# A minibinder at the helical surface of a DUF2857 protein

The starting design was a 77-residue minibinder that laid its strands, loops and helices against a mostly helical surface of its target, a DUF2857 domain-containing protein from Enterobacterales.

Target sequence: MLPTINQAVLSQVIQALKDGNVRYCEALGFDREELNELNALTFEELMHQGNTSAQFLKITINHDVLRKMLVQVRQEQKFQQLVGQAVQLGGSIALIIHYFGISTAEISARRRLMGIHVRQGRNQAPGEEEEAALWNRWQEIKVDNIDSIPALEAMMLLAQERSISLTVVWNLIRQWEKS

Starting design: EKRLTLDVEVQGNDYEVRVIISKVGGQWIRVEIDVKGDGKADVTFHLLKKDLEEGEITFKELIKVITLIATLAILSQ

Folding the sequences together gives this model.
């Protein structure tokens, strides 16, 4: 059960008072008389104050900071999603290091957690007809940089559409993009 | 890679926070934050390199985000 806002703030204040940090409490807006009275309360009395419906706090959100933190959370979520997707679609260790720079140990751990076992025979090249279809599909996408995240996303789409491992798709595209 | 040391004040106590910022996988920046001082990252997160290059987040703003994350990590101990 999450603490109420009152409980969370009072808990921080009491810990700060135990540590002698009166300035932190004053910066939150408490005066010395209030802190002295809070410091004299028992644990049960403090919990009662934290559980009351009385709103003694006014909260202002720094929207600029919050928005930047939310962007960062989404960026980390996207990183983890892309790694997981690349592993699930049969990305090789070389592929995953190339795009994400995570260790072989971490890649192996992710494979084990997801129940994925990569066998050598699963990375066989597609037949001539399927390779030609993949080539035609790749030409329609027109990605400028095969090392980019958009290029990786396109390769993952192709792997999924064609039921071909991501490693096979990546190897073929790398061969095609050589001069 | 960049190595930074930040002085973070939490509840009147000063903490020395060490930060490693590195380029990984060609397109990403990895940020590793060590608040305990044991050489092990307590928080790791990633952002796209292009977002820093194109100004979606400035380096100063990134430092503010790192400082806030470090503060929260210290409070959660």
């Amino acid at each position: 059960m999450l603490p109420t806002i009152n409980q969370a703030v009072l808990s921080q204040v009491i810990q700060a008072l135990k540590d002698g940090n009166v300035r932190y409490c004053e910066a939150l807006g408490f005066d010395r008389e209030e802190l002295n009275e809070l410091n004299a309360l028992t644990f049960e009395e403090l919990m009662h104050q934290g559980n009351t419906s009385a709103q003694f706090l006014k909260i202002t959100i720094n929207h600029d900071v919050l928005r930047k933190m939310l962007v960062q959370v989404r960026q980390e979520q996207k990183f983890q999603q892309l790694v997981g997707q690349a592993v699930q679609l049969g990305g090789s260790i070389a592929l995953i290091i190339h795009y994400f720079g995570i260790s072989t140990a971490e890649i192996s751990a992710r494979r084990r957690l997801m129940g994925i076992h990569v066998r050598q025979g699963r990375n066989q090249a597609p037949g001539e007809e399927e390779e030609a279809a993949l080539w035609n599909r790749w030409q329609e996408i027109k990605v400028d940089n095969i090392d980019s995240i958009p290029a990786l996303e396109a390769m993952m789409l192709l792997a999924q559409e064609r039921s071909i491992s991501l490693t096979v798709v990546w190897n073929l595209i790398r061969q095609w993009e050589k001069s | 890679e960049k190595r930074l040391t930040l002085d973070v004040e939490v509840q009147g106590n000063d903490y020395e926070v060490r930060v490693i910022i590195s380029k990984v996988g060609g397109q990403w920046i990895r940020v590793e934050i060590d608040v305990k001082g044991d050489g092990k990252a307590d928080v790791t997160f990633h952002l796209l390199k292009k977002d820093l290059e194109e100004g979606e987040i400035t380096f100063k703003e990134l430092i503010k985000v790192i400082t806030l994350i470090a503060t929260l990590a210290i409070l959660s101990q």

The binder's fourth strand and two helices met the target helix running through Lys68, Gln72, Glu76 and Phe79. Binder Trp28 sat in a neighbouring hydrophobic patch, while binder Gln11 reached target Asn21 and Tyr24. Every structure and effect described here was predicted, and none was measured.

## The second helix and the hydrophobic patch

Round 1 tried L68F in the binder's second helix, where leucine rested on target Met69. The substitution was predicted to be harmless, but was not kept. Phenylalanine also reached target Val65, apparently to little purpose.

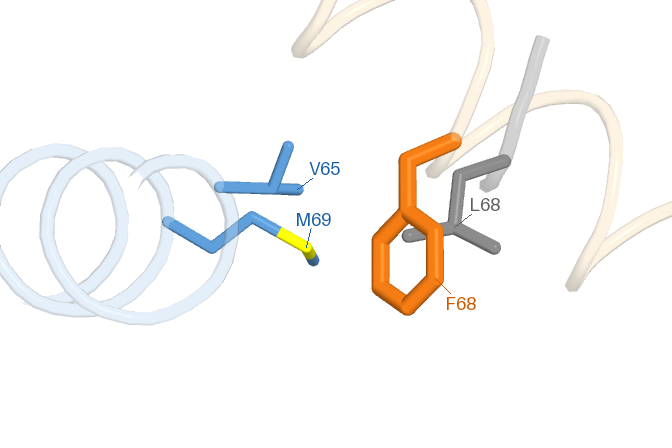
L68F beside target Val65 and Met69, with the old side chain gray, the new one orange and target residues blue. Each close-up shows one of several predicted models, with close polar atoms joined by dashes; the description keeps to bonds found in a majority of the models.

In round 2, W28L replaced the third-strand tryptophan that lay against target Phe79, Leu82, Phe100 and Ile149 and hydrogen-bonded to the Tyr99 backbone. Predicted affinity was far lower, and the starting design remained the current lead. No reliable complex emerged; leucine was probably too small to span the patch.

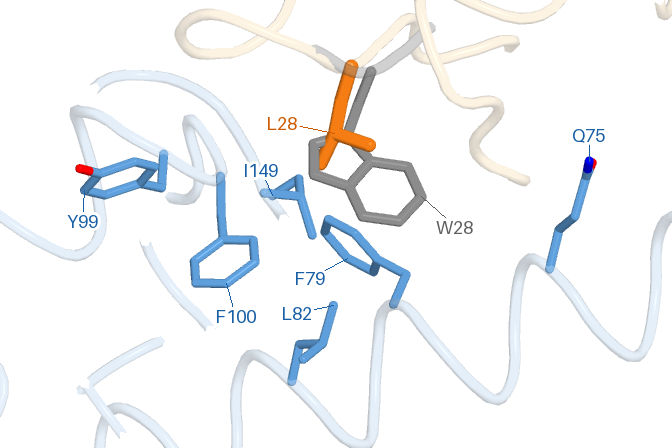
W28L with target Gln75, Phe79, Leu82, Tyr99, Phe100 and Ile149.

Round 3 made G26P in the preceding loop, where glycine only grazed target His98. This was predicted to improve binding greatly and became the current lead. Proline settled against target Tyr99 and Asp147, and binder Gln27 gained a hydrogen bond to the Asp147 backbone. Binder Trp28 lost its bond to Tyr99 but met target Lys78, while binder Leu47 reached target Gln72. Proline likely stiffened a flexible loop as well as adding surface.

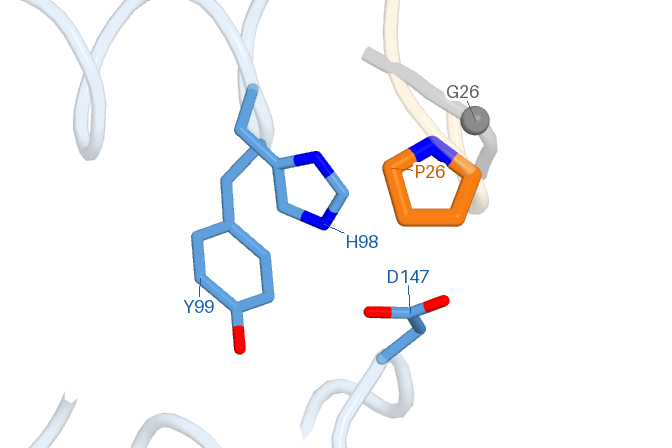
G26P with target His98, Tyr99 and Asp147.

## The fourth strand and its surroundings

Round 4 introduced H46Y on the fourth strand, where histidine hydrogen-bonded to target Glu76 through both backbone and side chain and leaned on target Phe79. It was predicted to be very harmful and was dropped. The binder could not be placed with confidence, suggesting that this version of the interface depended on histidine's fit or side-chain bond.

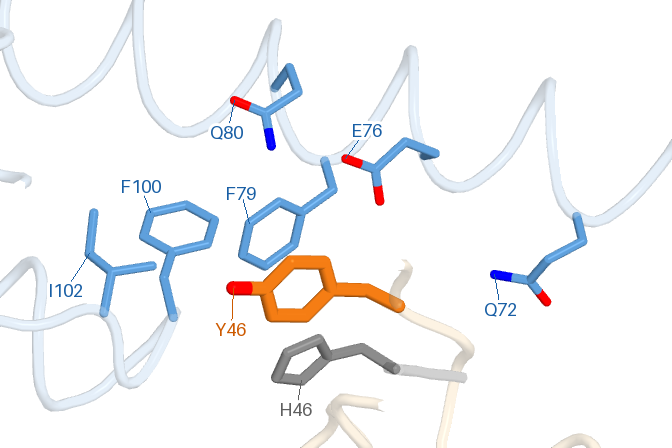
H46Y with target Gln72, Glu76, Phe79 and nearby residues.

Round 5 paired the loop substitutions G25S and Q27R. The glycine skimmed target residues His98 to Gly101; the glutamine bonded to target Asp147 and touched Ser148 and Ile149. The pair was predicted to impair binding severely and was discarded. No dependable model resulted, and either an altered turn or the loss of glutamine's contacts could have been responsible.

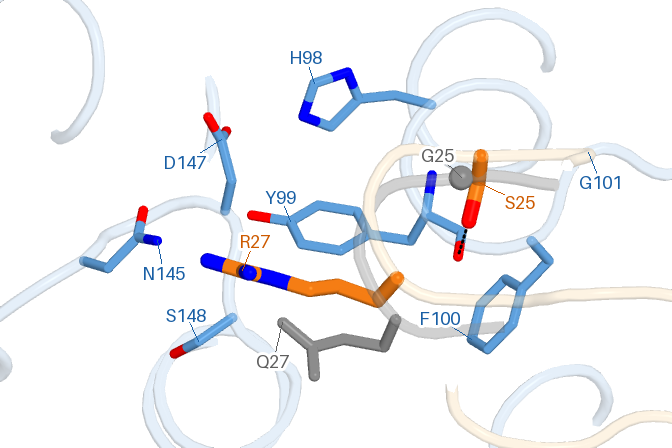
G25S and Q27R with target His98 to Gly101, Asn145, Asp147 and Ser148.

Round 6 combined E56M, in a loop brushing target Lys68, with I69L, at a second-helix position brushing target Gln72. Predicted affinity fell far below that of the current lead, which stood. Methionine stayed marginal, leucine found no consistent partner, and binder Leu47 lost target Gln72. These small changes did not explain so large an effect.

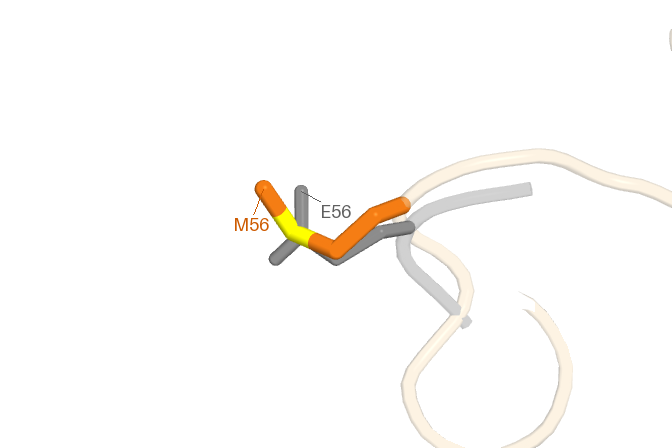
E56M, with no target residue close enough to be drawn.

In round 7, F45R and L48A changed fourth-strand residues that lay against target Gln72 and Gln75, respectively. Together they were predicted to be harmless, and neither was retained. Arginine touched target Gln72 and Glu76, and alanine preserved the backbone hydrogen bond to Gln75, while contacts elsewhere came and went. The strand's backbone may have mattered more than these side chains.

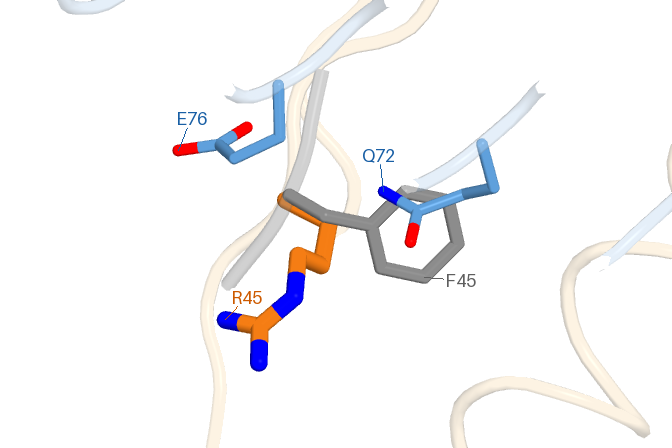
F45R with target Gln72 and Glu76.

Round 8 tried P26H and F45Y, replacing the proline against target Tyr99 and Asp147 and the phenylalanine against target Gln72. Predicted affinity was lower, so both were set aside. Histidine met target His98 and Asp147, and tyrosine met Gln72 and Glu76. Binder Gln27 and Trp28 lost the contacts gained with proline, which pointed to the loop as the cause without isolating it.

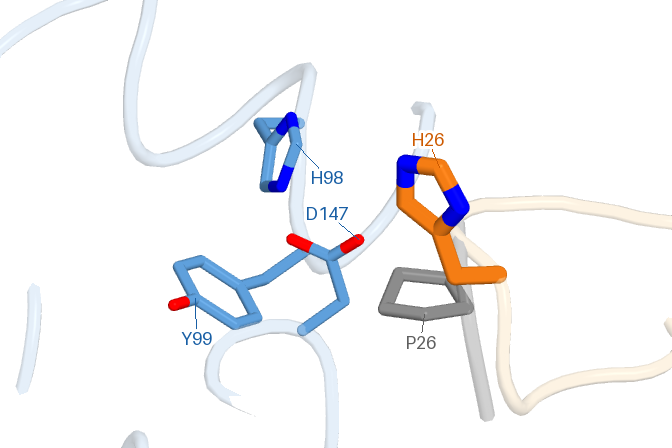
P26H with target His98, Tyr99 and Asp147.

Round 9 joined F45V, again opposite target Gln72, to D51F, at a first-helix aspartate that hydrogen-bonded to target Gln75. Predicted affinity hardly moved, and the current lead stayed. Valine made only glancing contact, while phenylalanine lay against target Val71 and Gln75. Packing shifted elsewhere too, so gains may have balanced losses.

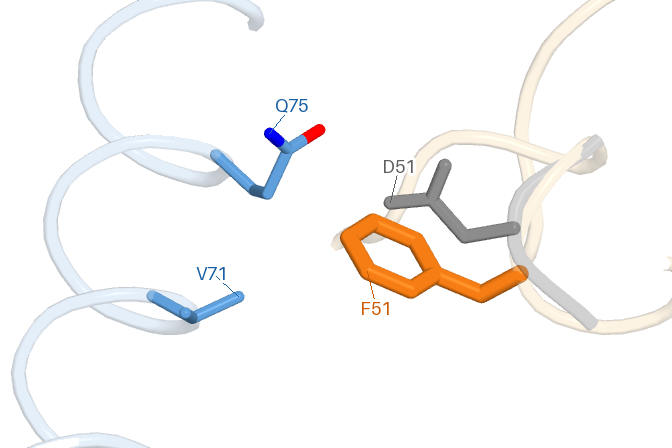
D51F with target Val71 and Gln75.

Round 10 repeated L68F, at the leucine on target Met69, now with binder Pro26 present. It was again predicted to be harmless and was not adopted. The ring touched only Met69, which leucine seemed to cover adequately.

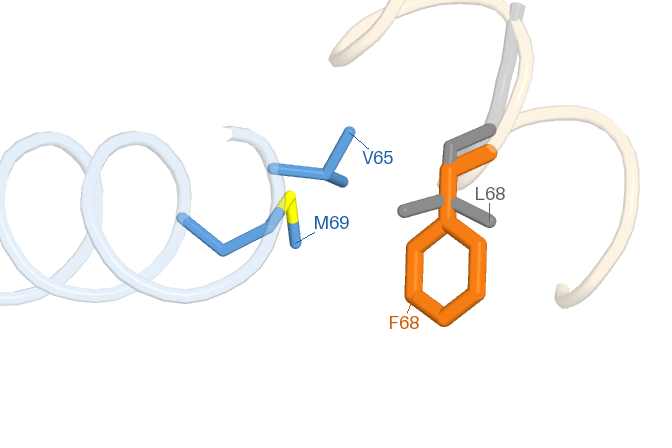
L68F with target Val65 and Met69.

In round 11, H46R replaced the histidine engaging target Glu76 and Phe79. It was predicted to impair binding greatly and was rejected. No trustworthy complex was obtained. Although arginine can pair with glutamate, its length probably suited this site poorly.

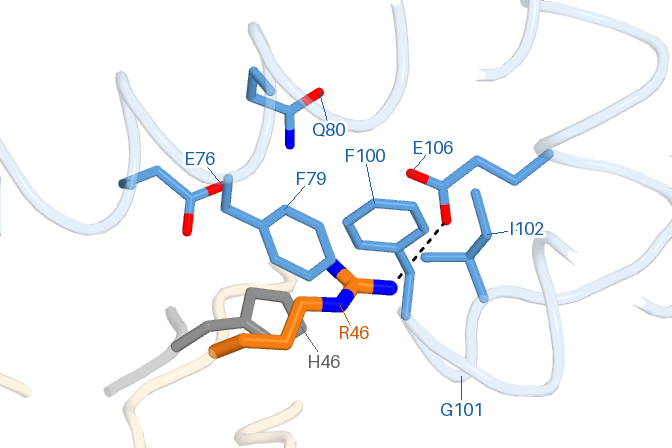
H46R with target Glu76, Phe79, Glu106 and nearby residues.

Round 12 combined Q27R and W28F. The glutamine contacted target Asp147 to Ile149, and the tryptophan now touched target Gln75, Lys78, Phe79 and Ile149. The pair was predicted to be very harmful and went no further. The binder again lacked a reliable placement. Losing either the glutamine's bond or the broad indole ring might have sufficed.

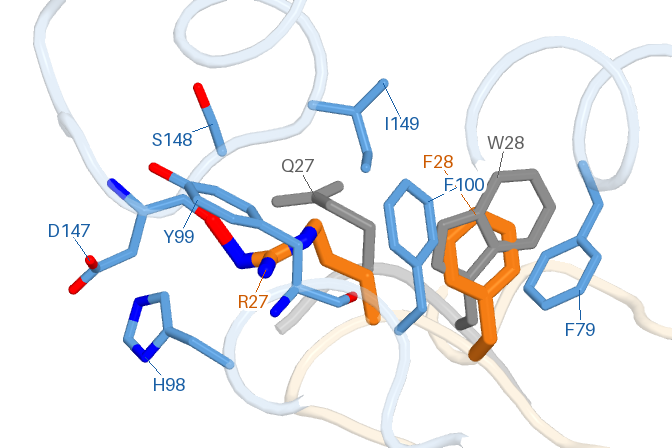
Q27R and W28F with target Phe79, His98 to Phe100 and Asp147 to Ile149.

## The target's glutamines and the polar rim

Round 13 made I69N at the second-helix isoleucine that scarcely reached target Gln72. The substitution was predicted to be helpful and entered the current lead. Asparagine hydrogen-bonded to Gln72, plausibly giving that amide a partner that neither isoleucine nor leucine could supply. Binder Val65 also met Gln72, binder Leu47 reached target Gln75, and binder Asp14 formed a salt bridge with target Arg23.

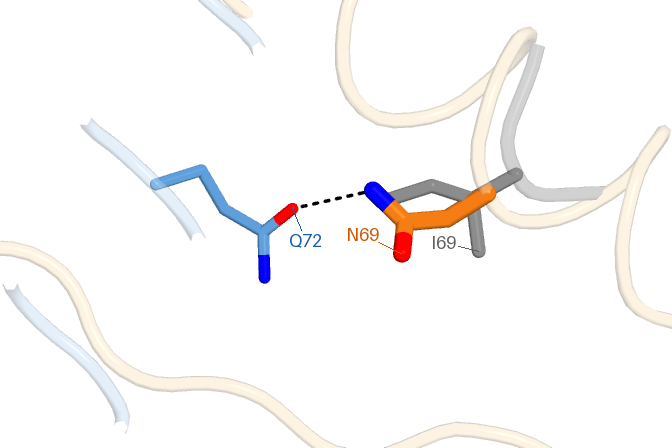
I69N with target Gln72.

Round 14 brought N13R, at a second-strand position grazing target Asn21, and D51T, at the aspartate bonded to target Gln75. Predicted affinity was higher, and both were carried forward. Arginine only brushed target Asp19 and Asn21, threonine kept the Gln75 bond, and binder Glu56 and Ile57 closed onto target Val71. Better seating of that loop may have helped, but neither substitution could be credited alone.

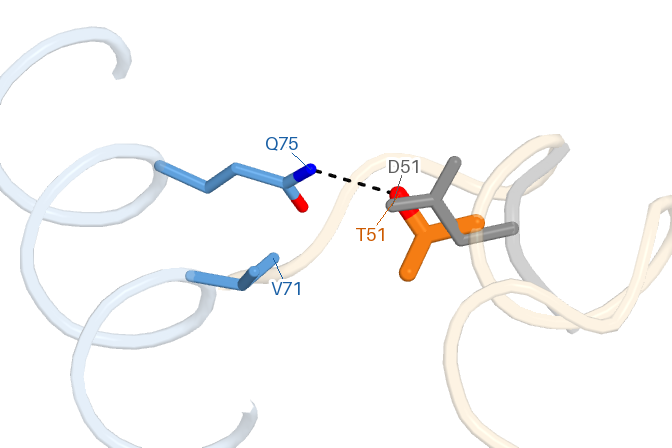
D51T with target Val71 and Gln75.

Round 15 returned to H46Y, with histidine still engaging target Glu76 and Phe79. This time it was predicted to be harmless, though it was not kept. Tyrosine retained the backbone bond and the Phe79 contact but lacked the side-chain bond. Binder Arg30 lost its bond to target Phe100, and binder Phe45 its contact with Glu76. The contacts acquired since round 4 perhaps let the interface absorb these losses.

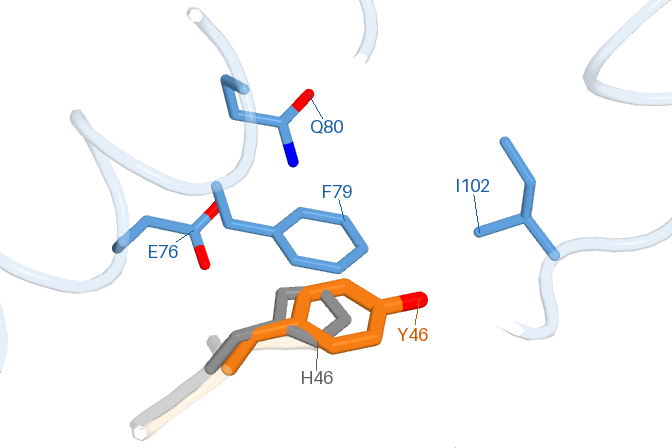
H46Y with target Glu76, Phe79, Gln80 and Ile102.

Round 16 tried D14P and E56D. The second-strand aspartate paired with target Arg23, while the loop glutamate touched target Val71 and bonded through its backbone to target Lys68. Predicted affinity was essentially unchanged, and the current lead remained. The salt bridge and Val71 contact disappeared, as did binder Gly12's backbone bond to Arg23, but the Lys68 bond survived. The lost contacts probably contributed little.

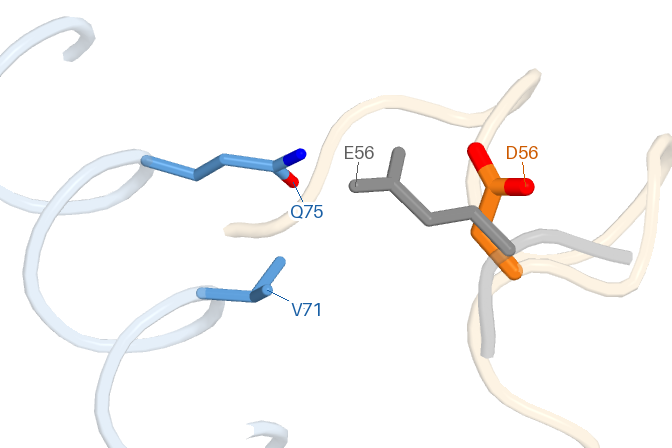
E56D with target Val71 and Gln75.

In round 17, E9K replaced a first-strand glutamate paired with target Arg23, and R30K a third-strand arginine bonded to the backbone of target Phe100 and Gly101. The pair was predicted to be harmless and was not adopted. Neither lysine held a lasting contact; binder Gln11 slipped off target Tyr24, and binder Gly12 and Asp14 released Arg23. Competition from water may have made these mostly polar contacts cheap to lose.

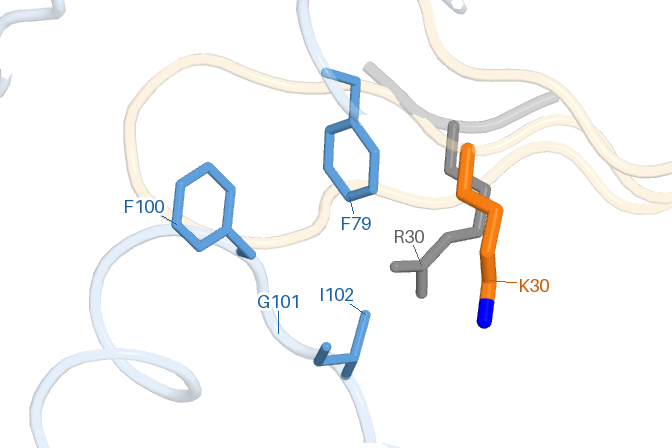
R30K with target Phe79, Phe100, Gly101 and Ile102.

## The interface as a whole

The best design carried N13R, G26P, D51T and I69N. Its predicted affinity was far higher than the start's, and its interface was modelled with confidence.

Final design: EKRLTLDVEVQGRDYEVRVIISKVGPQWIRVEIDVKGDGKADVTFHLLKKTLEEGEITFKELIKVITLNATLAILSQ

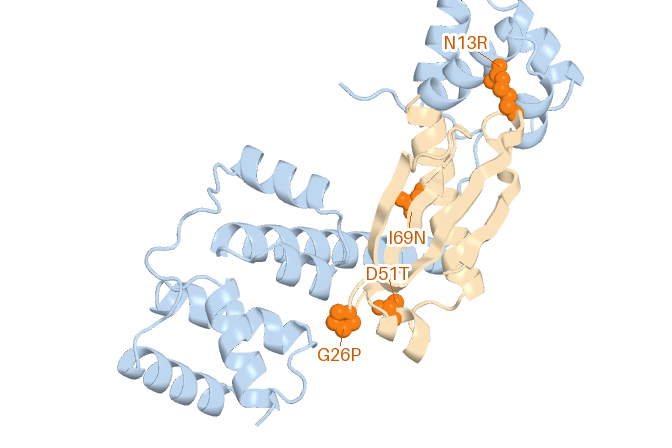
The final complex, with the target pale blue, the binder pale orange and side chains differing from the start as orange spheres.

The predictions favored a large aromatic residue, tryptophan, at binder position 28 against target Phe79 and Ile149, preceded by a rigid Pro26 and probably Gln27. Along the target helix they favored compact polar partners: binder His46 for target Glu76, and binder Asn69 for target Gln72. Binder Thr51, facing target Gln75, was favored in combination with binder Arg13.

Binder positions 45, 48 and 68 tolerated some variation, and the salt bridges to target Arg23 appeared dispensable. The predictions argued against leucine at binder position 28 and arginine at 46, where tyrosine was tolerated only in the later design. They also disfavored both pairs containing Q27R, P26H with F45Y, and E56M with I69L.